Nanobody replacements against a YbjN domain-containing protein

A tryptophan on a loop near the target's N-terminus was the landmark of the site, with both framework and CDR residues of the starting nanobody gathered around it. The target was a YbjN domain-containing protein from Terriglobia. All structures and binding effects were computed, and none was measured.

Target sequence: MKRLTLGVLLLLFLSVWGRSQECTSKVQGFLDHSGYAIKVLTPCQSWMATDVLSVPKGDGLSGVMLFAEGDDFVIVGTVIRTKAKLNLSSDLLDKLMHFNDDLTFVKVGIDRKGDLFIREELRADTVTAEQFKDSVKRIIAGSNKVYATLSE

Starting nanobody: EVQLVESGGGLVQAGGSLRLSCAASGRTFSIYAMGWFRQAPGKERTFVARIRWDSGITYYADSVKGRFTISRDNAKNTVYLQMNSLKPEDTAIYYCAARLREGLIEFKDYWGQGTQVTVSS

In silico complex, binder last:
């Protein structure tokens, strides 16, 4: 059984970049009341849940719901397909661009690692538990649509 | 991979002013935030100021609030630090930093070589 090797993502930059030394996290609070099976990746900064998405779990972080909290934004999202498993075509790219027109609040794209993602960014200073739950629902629904398109 | 080049350091008398510049090149489209840090001799590097690249939201260390101003020119991929009312305790090597988005929840920090600011009494 291969251990999932996670790139440690360092929103620790926040503490170096002038944030409080004491860790206080809205996202941790939202997740504590969510009922999801949560694994903390970096305290107060990033988390994963494996029991939220209905798509097949792939390699790396594919098929796993991810959360991050920075000073400006909260991130809710998932990797739909890693670069190694992704076959980009002009037809697929056209469909992905249309998803960005069709979907509300979320974005779909290829990150710098070449991974296909869907994510939403919420304002950290104003986000509520209700808005956070709604974002999770949008990512679930959006990921199902993108996954279905990849299967065509 | 981003390269950062600081300029504008030097010697200045207490009460004076100095403006630092930091030009970014390379994958500048991915810049999430830029900032300034400083390190006095024998001390740890400490935060001075940061600016969120797209929104322009700024944050300052308490020790420089009201005296220092961070700003940006997105067209030139350059961040500035205007330092007014300088004090001898502002003497340090000033480092420019950039935080770039790498993946869904991954960021990477890049650092300049530093520029010396010396404030004489």
């Amino acid at each position: 059984m291969k251990r999932l090797t996670l790139g440690v993502l360092l929103l620790l930059f926040l503490s170096v970049w002038g944030r409080s030394q004491e860790c206080t996290s809205k996202v941790q609070g939202f997740l504590d009341h969510s009922g999801y099976a949560i694994k903390v990746l970096t305290p107060c900064q990033s988390w994963m849940a494996t029991d939220v998405l209905s798509v097949p779990k792939g390699d790396g972080l594919s098929g796993v719901m991810l959360f991050a909290e920075g000073d400006d934004f909260v991130i809710v999202g998932t990797v739909i397909r890693t670069k190694a498993k992704l076959n980009l075509s002009s037809d697929l790219l056209d469909k992905l661009m249309h998803f960005n027109d069709d979907l509300t609040f979320v974005k779909v794209g290829i990150d710098r690692k070449g991974d296909l993602f869907i994510r939403e960014e919420l304002r950290a200073d104003t986000v509520t538990a209700e808005q956070f739950k709604d974002s999770v629902k949008r990512i679930i629904a959006g990921s199902n649509k993108v996954y279905a398109t990849l299967s065509e | 991979e981003v390269q950062l080049v600081e300029s504008g350091g030097g010697l200045v008398q207490a009460g004076g002013s100095l403006r630092l510049s930091c030009a970014a090149s390379g994958r500048t489209f991915s810049i999430y935030a830029m900032g300034w840090f400083r390190q006095a001799p024998g001390k740890e590097r400490t935060f001075v100021a940061r600016i969120r690249w797209d929104s322009g939201i700024t944050y300052y260390a308490d020790s420089v609030k009201g005296r220092f101003t961070i700003s940006r020119d997105n067209a030139k991929n350059t961040v500035y630090l205007q330092m007014n009312s300088l004090k001898p305790e502002d003497t340090a090597i000033y480092y420019c930093a950039a935080r770039l988005r790498e993946g869904l929840i991954e960021f990477k920090d890049y650092w300049g070589q530093g520029t010396q600011v010396t404030v004489s009494s």

Residues were numbered sequentially along each chain, without an antibody numbering scheme. Each round began from the best design so far, the incumbent.

Round 1 made the replacement Arg101Glu in CDR3, where the arginine had formed a salt bridge with target Glu121 and lain against Arg119 despite their like charges. The result was likely a poorer binder than the incumbent. Glu101 only grazed target Arg112 and Arg119, so the charge reversal apparently gave up a salt bridge without securing another.

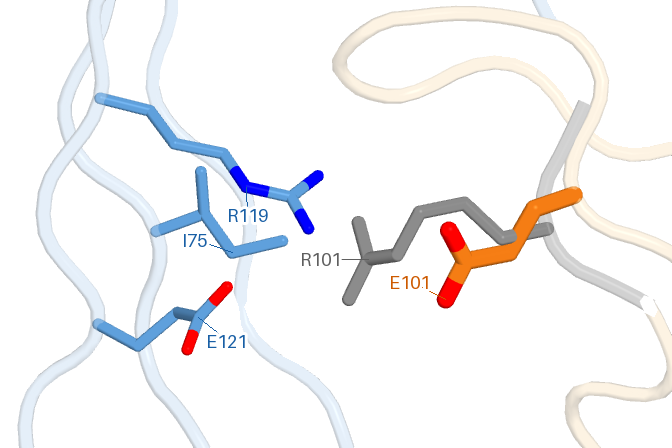
Arg101Glu near target Ile75, Arg119 and Glu121, with the old side chain gray, the new one orange and target residues blue. In every panel, a dashed line is a polar contact in that particular model; the description keeps to bonds found in a majority of the models.

Round 2 tried Arg99Asp in CDR3, replacing a side chain that rested on target Phe13 and Trp17. This variant was predicted to stick about as well as the incumbent and was not kept. Asp99 still touched Trp17 and hydrogen-bonded to target Ser15, while packing elsewhere was both gained and lost. A positive charge seemed dispensable here.

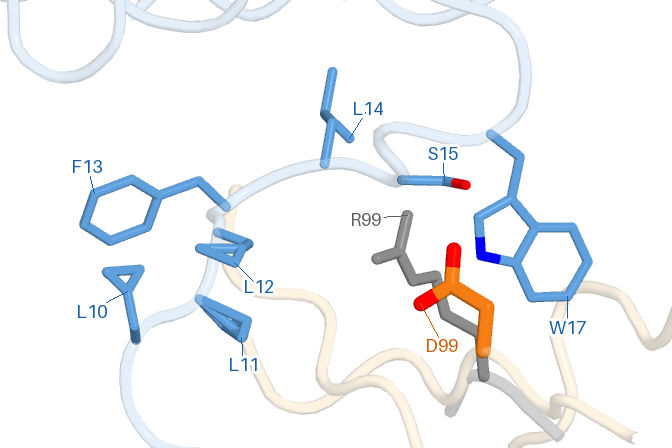
Arg99Asp with target Phe13, Ser15 and Trp17.

Round 3 introduced Phe29Asp in CDR1, where the ring had only brushed target Arg112. The replacement appeared beneficial to modelled binding and was carried forward. Asp29 formed a salt bridge with Arg112, binder Ser30 settled against the same arginine, and binder Ile105 reached target Ile75. A complementary charge probably served this spot better than an underused ring.

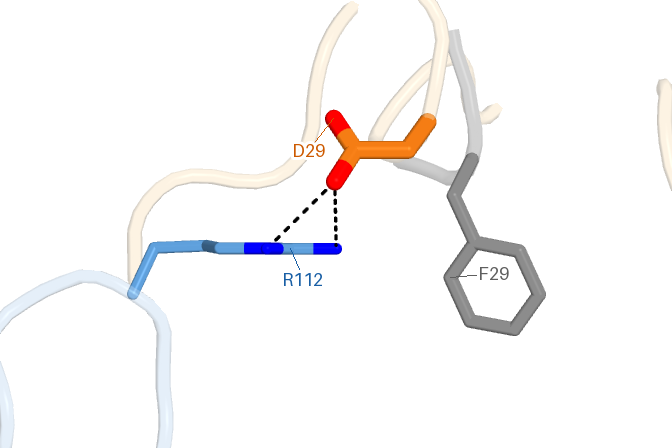
Phe29Asp beside target Arg112.

Round 4 combined Tyr32Phe in CDR1 with Arg99Lys in CDR3. The tyrosine had leaned on target Phe73, and the arginine on Trp17. The model suggested that the pair left affinity higher than before, and both joined the incumbent. Phe32 kept the Phe73 contact without a hydroxyl, while Lys99 stayed on Trp17 and hydrogen-bonded to the side chain and backbone of target Ser15. Those bonds may have helped, but neither replacement was tested alone.

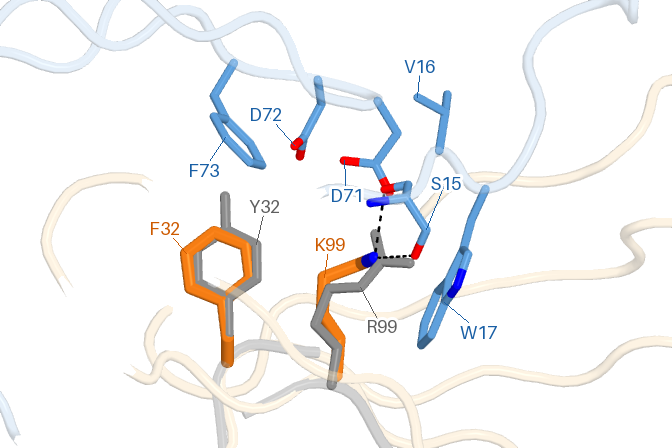
Tyr32Phe and Arg99Lys with target Ser15, Trp17 and Phe73.

Round 5 paired Leu104His with Glu106Asp in CDR3. The leucine had covered target Leu66, Gly77, Thr78, Phe117 and Arg119, and the glutamate had formed a salt bridge with Lys113. With these replacements the predicted interaction was undermined, and the incumbent stood. His104 made backbone hydrogen bonds to target Asp111 and Arg119 but left Leu66 and Gly77. Asp106 kept the salt bridge and touched target Leu12. Binder Arg101, Ile105 and Phe107 each lost some packing. A polar ring may have suited this largely nonpolar patch poorly, though the shorter acid could also have contributed.

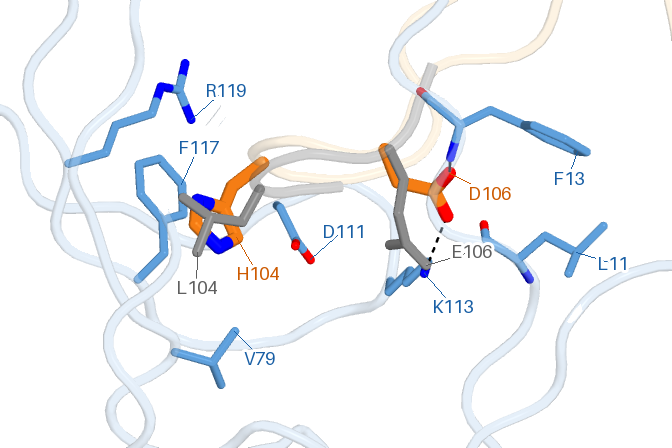
Leu104His and Glu106Asp with target Asp111, Lys113, Phe117 and Arg119.

Round 6 tested Ser30Ala in CDR1, where the serine lay against target Arg112. Predicted binding was on par with the incumbent, which was retained. Alanine made the same contact, suggesting that the hydroxyl added little.

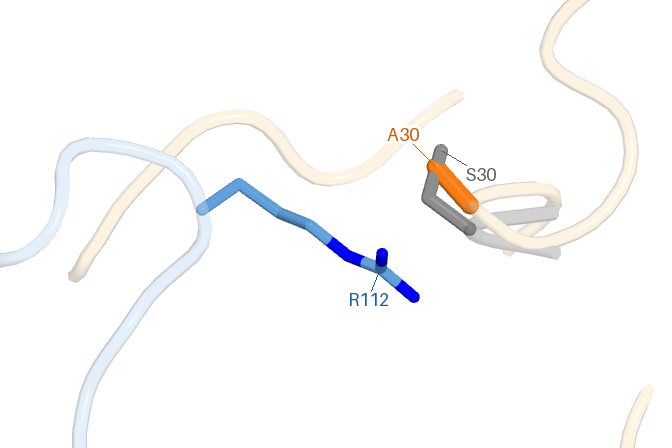
Ser30Ala beside target Arg112.

Round 7 joined Arg27His in CDR1 to Phe107Leu in CDR3. The arginine had scarcely reached target Arg112, whereas the phenylalanine had nestled against Leu14, Phe73 and Ile75. The variant was predicted to stick far worse than the incumbent and was dropped. His27 remained peripheral, and Leu107 exchanged the ring's packing for a main-chain hydrogen bond with target Phe13. Binder Asp29 lost its salt bridge, although Arg50 gained one with target Asp72. Loss of the ring was a plausible cause, but it was not isolated.

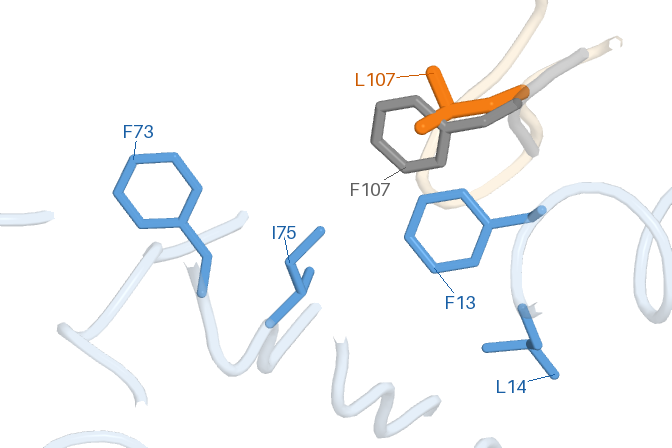
Phe107Leu with target Phe13, Leu14, Phe73 and Ile75.

Round 8 placed Ile105Phe in CDR3, where the isoleucine sat on the target's strand residues Leu66, Ala68 and Ile75. The replacement appeared detrimental to computed binding and was set aside. Phe105 held Leu66 and Ala68 but not Ile75, and binder Phe107 came away from target Phe73. The larger side chain probably fitted less well and disturbed its neighbor.

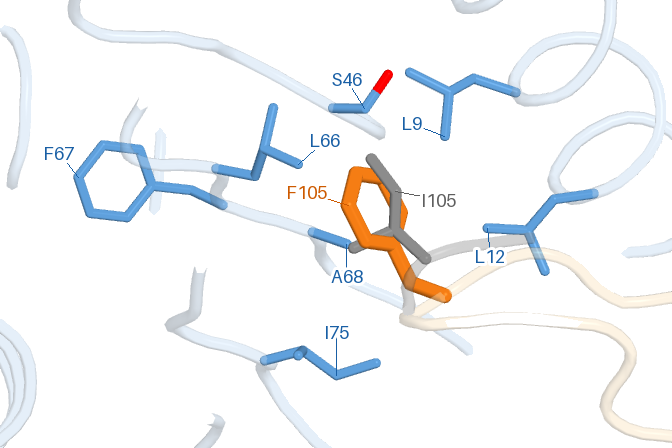
Ile105Phe with target Leu66, Ala68 and Ile75.

Round 9 tried Arg101Lys, at the binder arginine that lay along target Arg119 and paired with Glu121. The model suggested lower affinity than before, so arginine stayed. Lysine lost both the packing and the salt bridge while its charge remained close to Arg119. Together with round 1, this implied that arginine's reach and flat guanidinium group mattered beyond charge alone.

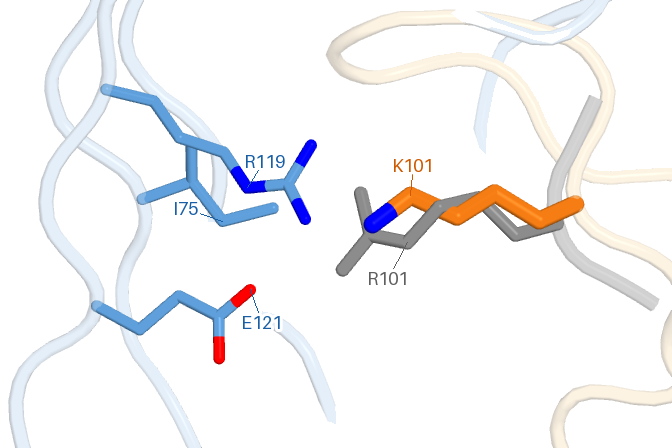
Arg101Lys with target Ile75, Arg119 and Glu121.

Round 10 used Phe107Trp to enlarge the binder ring touching target Leu14, Phe73 and Ile75. The modelled interaction was weakened, and the incumbent remained. Trp107 kept Phe73 and Ile75 and reached target Ala68, but left Leu14. Binder Lys99 lost its bond to the Ser15 backbone, and Ile105 lost Ile75. The extra bulk seemed to come at the expense of nearby contacts.

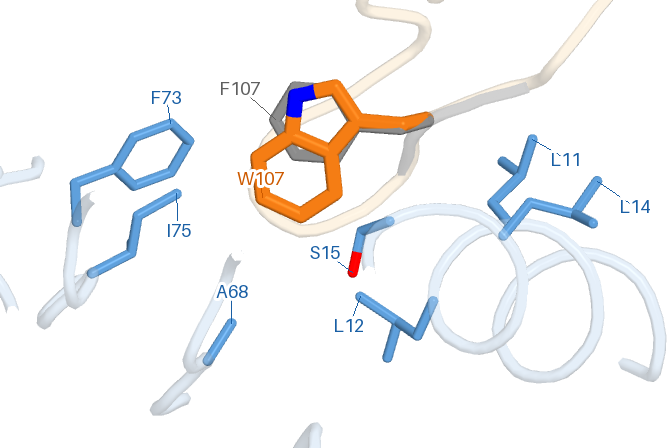
Phe107Trp with target Leu14, Ser15, Ala68, Phe73 and Ile75.

Round 11 combined Phe32Leu and Phe107Leu. Both binder rings had touched target Phe73, and Phe107 had also met Leu14 and Ile75. The result was likely a far poorer binder than the incumbent and was discarded. Neither leucine held a lasting contact with the target, and contacts around target Asp72, Arg112 and Lys113 shifted. Leucine probably lacked the reach and flat face to cover this surface, although the share of each replacement was unknown.

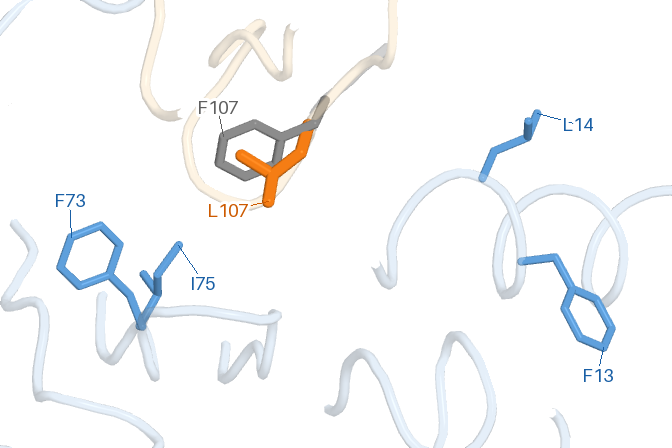
Phe107Leu near target Phe13, Leu14, Phe73 and Ile75.

Round 12 made Phe107Val alone, again replacing the ring on target Leu14, Phe73 and Ile75. This binder was expected to stick worse than the incumbent and was not kept. Val107 touched target Phe13 and Leu14 but neither Phe73 nor Ile75, and binder Asp29 lost its backbone hydrogen bond to Arg112. Of the side chains tried here, only phenylalanine spanned from Leu14 to Phe73 and Ile75, which may explain the preference.

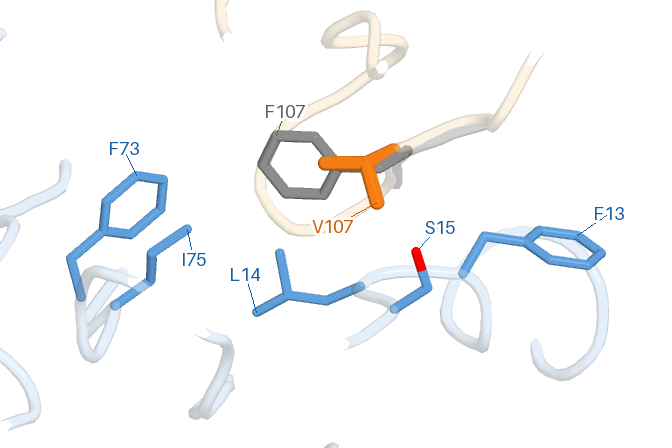
Phe107Val with target Phe13, Leu14, Phe73 and Ile75.

Round 13 introduced Ala33Asp in CDR1, where the alanine had made only glancing contact with target Trp17. The replacement appeared beneficial to predicted binding and entered the incumbent. Asp33 rested against Trp17. Its added length may have closed a gap, but that contact did not explain why an acid was favored.

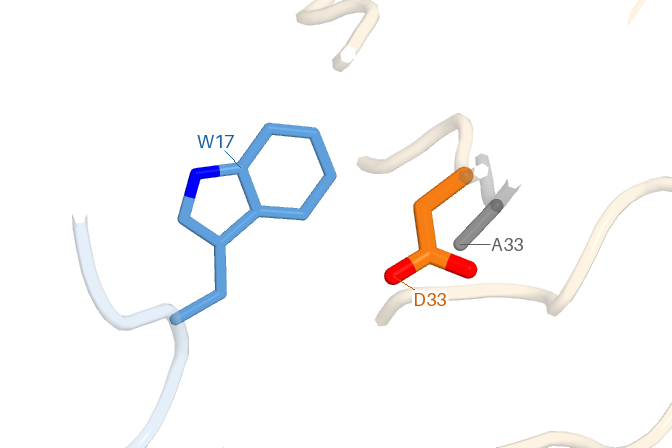
Ala33Asp beside target Trp17.

Round 14 tested Ile105Met, at the binder position touching target Leu66, Ala68 and Ile75. The model put affinity lower than before, and isoleucine was retained. Methionine reached target Leu12 but lost Ile75, as phenylalanine had. Binder Arg50 also lost its packing against target Asp71, and Tyr59 its contacts with Asp72. Isoleucine's compact, branched shape seemed the better match for these strands.

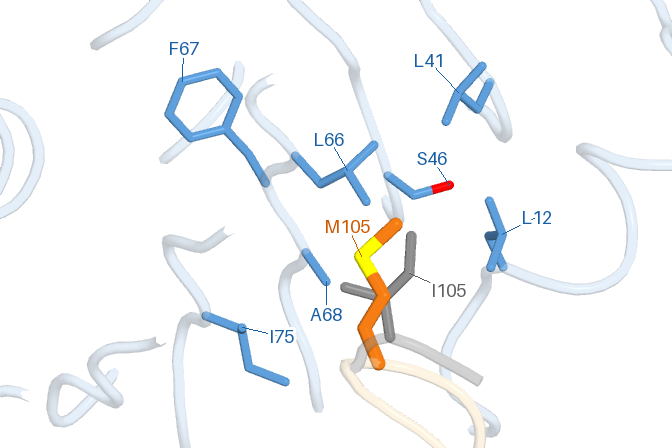
Ile105Met with target Leu12, Leu66, Ala68 and Ile75.

Round 15 tried Asp33Met, replacing the binder aspartate that lay on target Trp17. The computed interaction was undermined, so aspartate stayed. Methionine also touched Trp17, but binder Arg50 lost its salt bridge with target Asp71 and Tyr59 parted from Asp72, while Arg52 gained a bridge to target Glu121. Reaching the tryptophan was apparently not enough, and aspartate may also have helped position the binder's polar CDR2 residues.

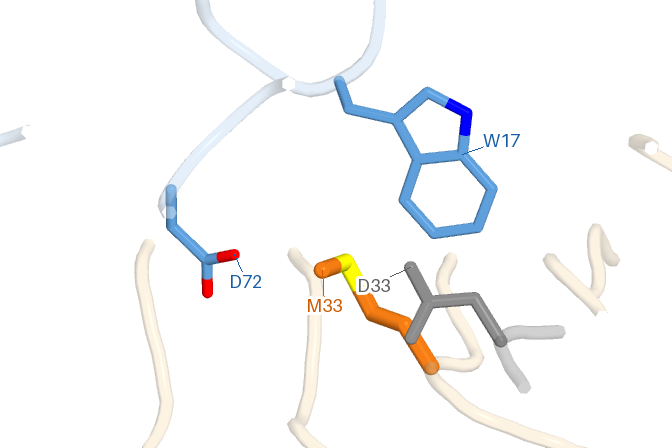
Asp33Met with target Trp17 and Asp72.

Round 16 paired Asp29His in CDR1 with Arg52Gln in CDR2. The aspartate had held target Arg112 through a salt bridge and a backbone hydrogen bond, and the arginine had bridged to target Asp72. The variant was likely a poorer binder than the incumbent and was not adopted. His29 and Gln52 hydrogen-bonded to the same partners, but the salt bridges were gone, as was that from binder Arg50 to target Asp71. Binder Asp33 now sat near the like charge of Asp72. Weaker charge pairing probably contributed, though the two replacements could not be separated.

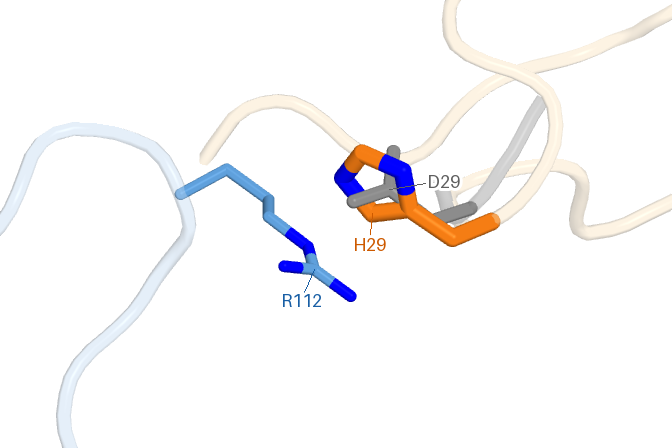
Asp29His beside target Arg112.

The best design overall was the incumbent from round 13, carrying Phe29Asp, Tyr32Phe, Ala33Asp and Arg99Lys. It was predicted to bind far better than the starting nanobody, and its interface was modelled with confidence.

Final nanobody: EVQLVESGGGLVQAGGSLRLSCAASGRTDSIFDMGWFRQAPGKERTFVARIRWDSGITYYADSVKGRFTISRDNAKNTVYLQMNSLKPEDTAIYYCAAKLREGLIEFKDYWGQGTQVTVSS

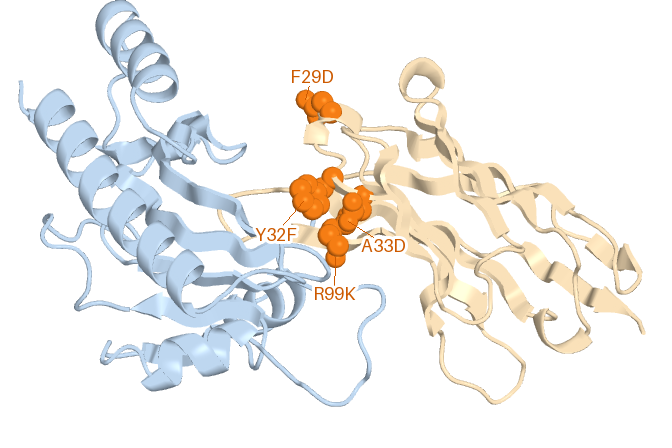
The final complex, with the target pale blue, the binder pale orange and side chains that differ from the start as orange spheres.

The predictions favored a binder that surrounded target Trp17, here with Asp33, Lys99 and the unvaried Phe37, Phe47, Arg50, Ala97 and Asp109, while Lys99 and Asp109 also hydrogen-bonded to target Ser15. On the target's strands they favored closely fitted nonpolar side chains: leucine at binder position 104, isoleucine at 105, and phenylalanines at 32 and 107 against target Phe73. Around these they favored matched charges, with binder Asp29 facing target Arg112, Arg50 and Arg52 facing the acidic Asp71 and Asp72 loop, Arg101 facing Glu121, and Glu106 facing Lys113. Binder position 30 accepted serine or alanine. The computed results argued against resizing Phe107, putting a bulkier or more flexible residue at 105, using lysine or glutamate at 101, or placing methionine at 33. Paired replacements also cautioned, less directly, against a polar residue at 104 and against removing the charges at 29 and 52.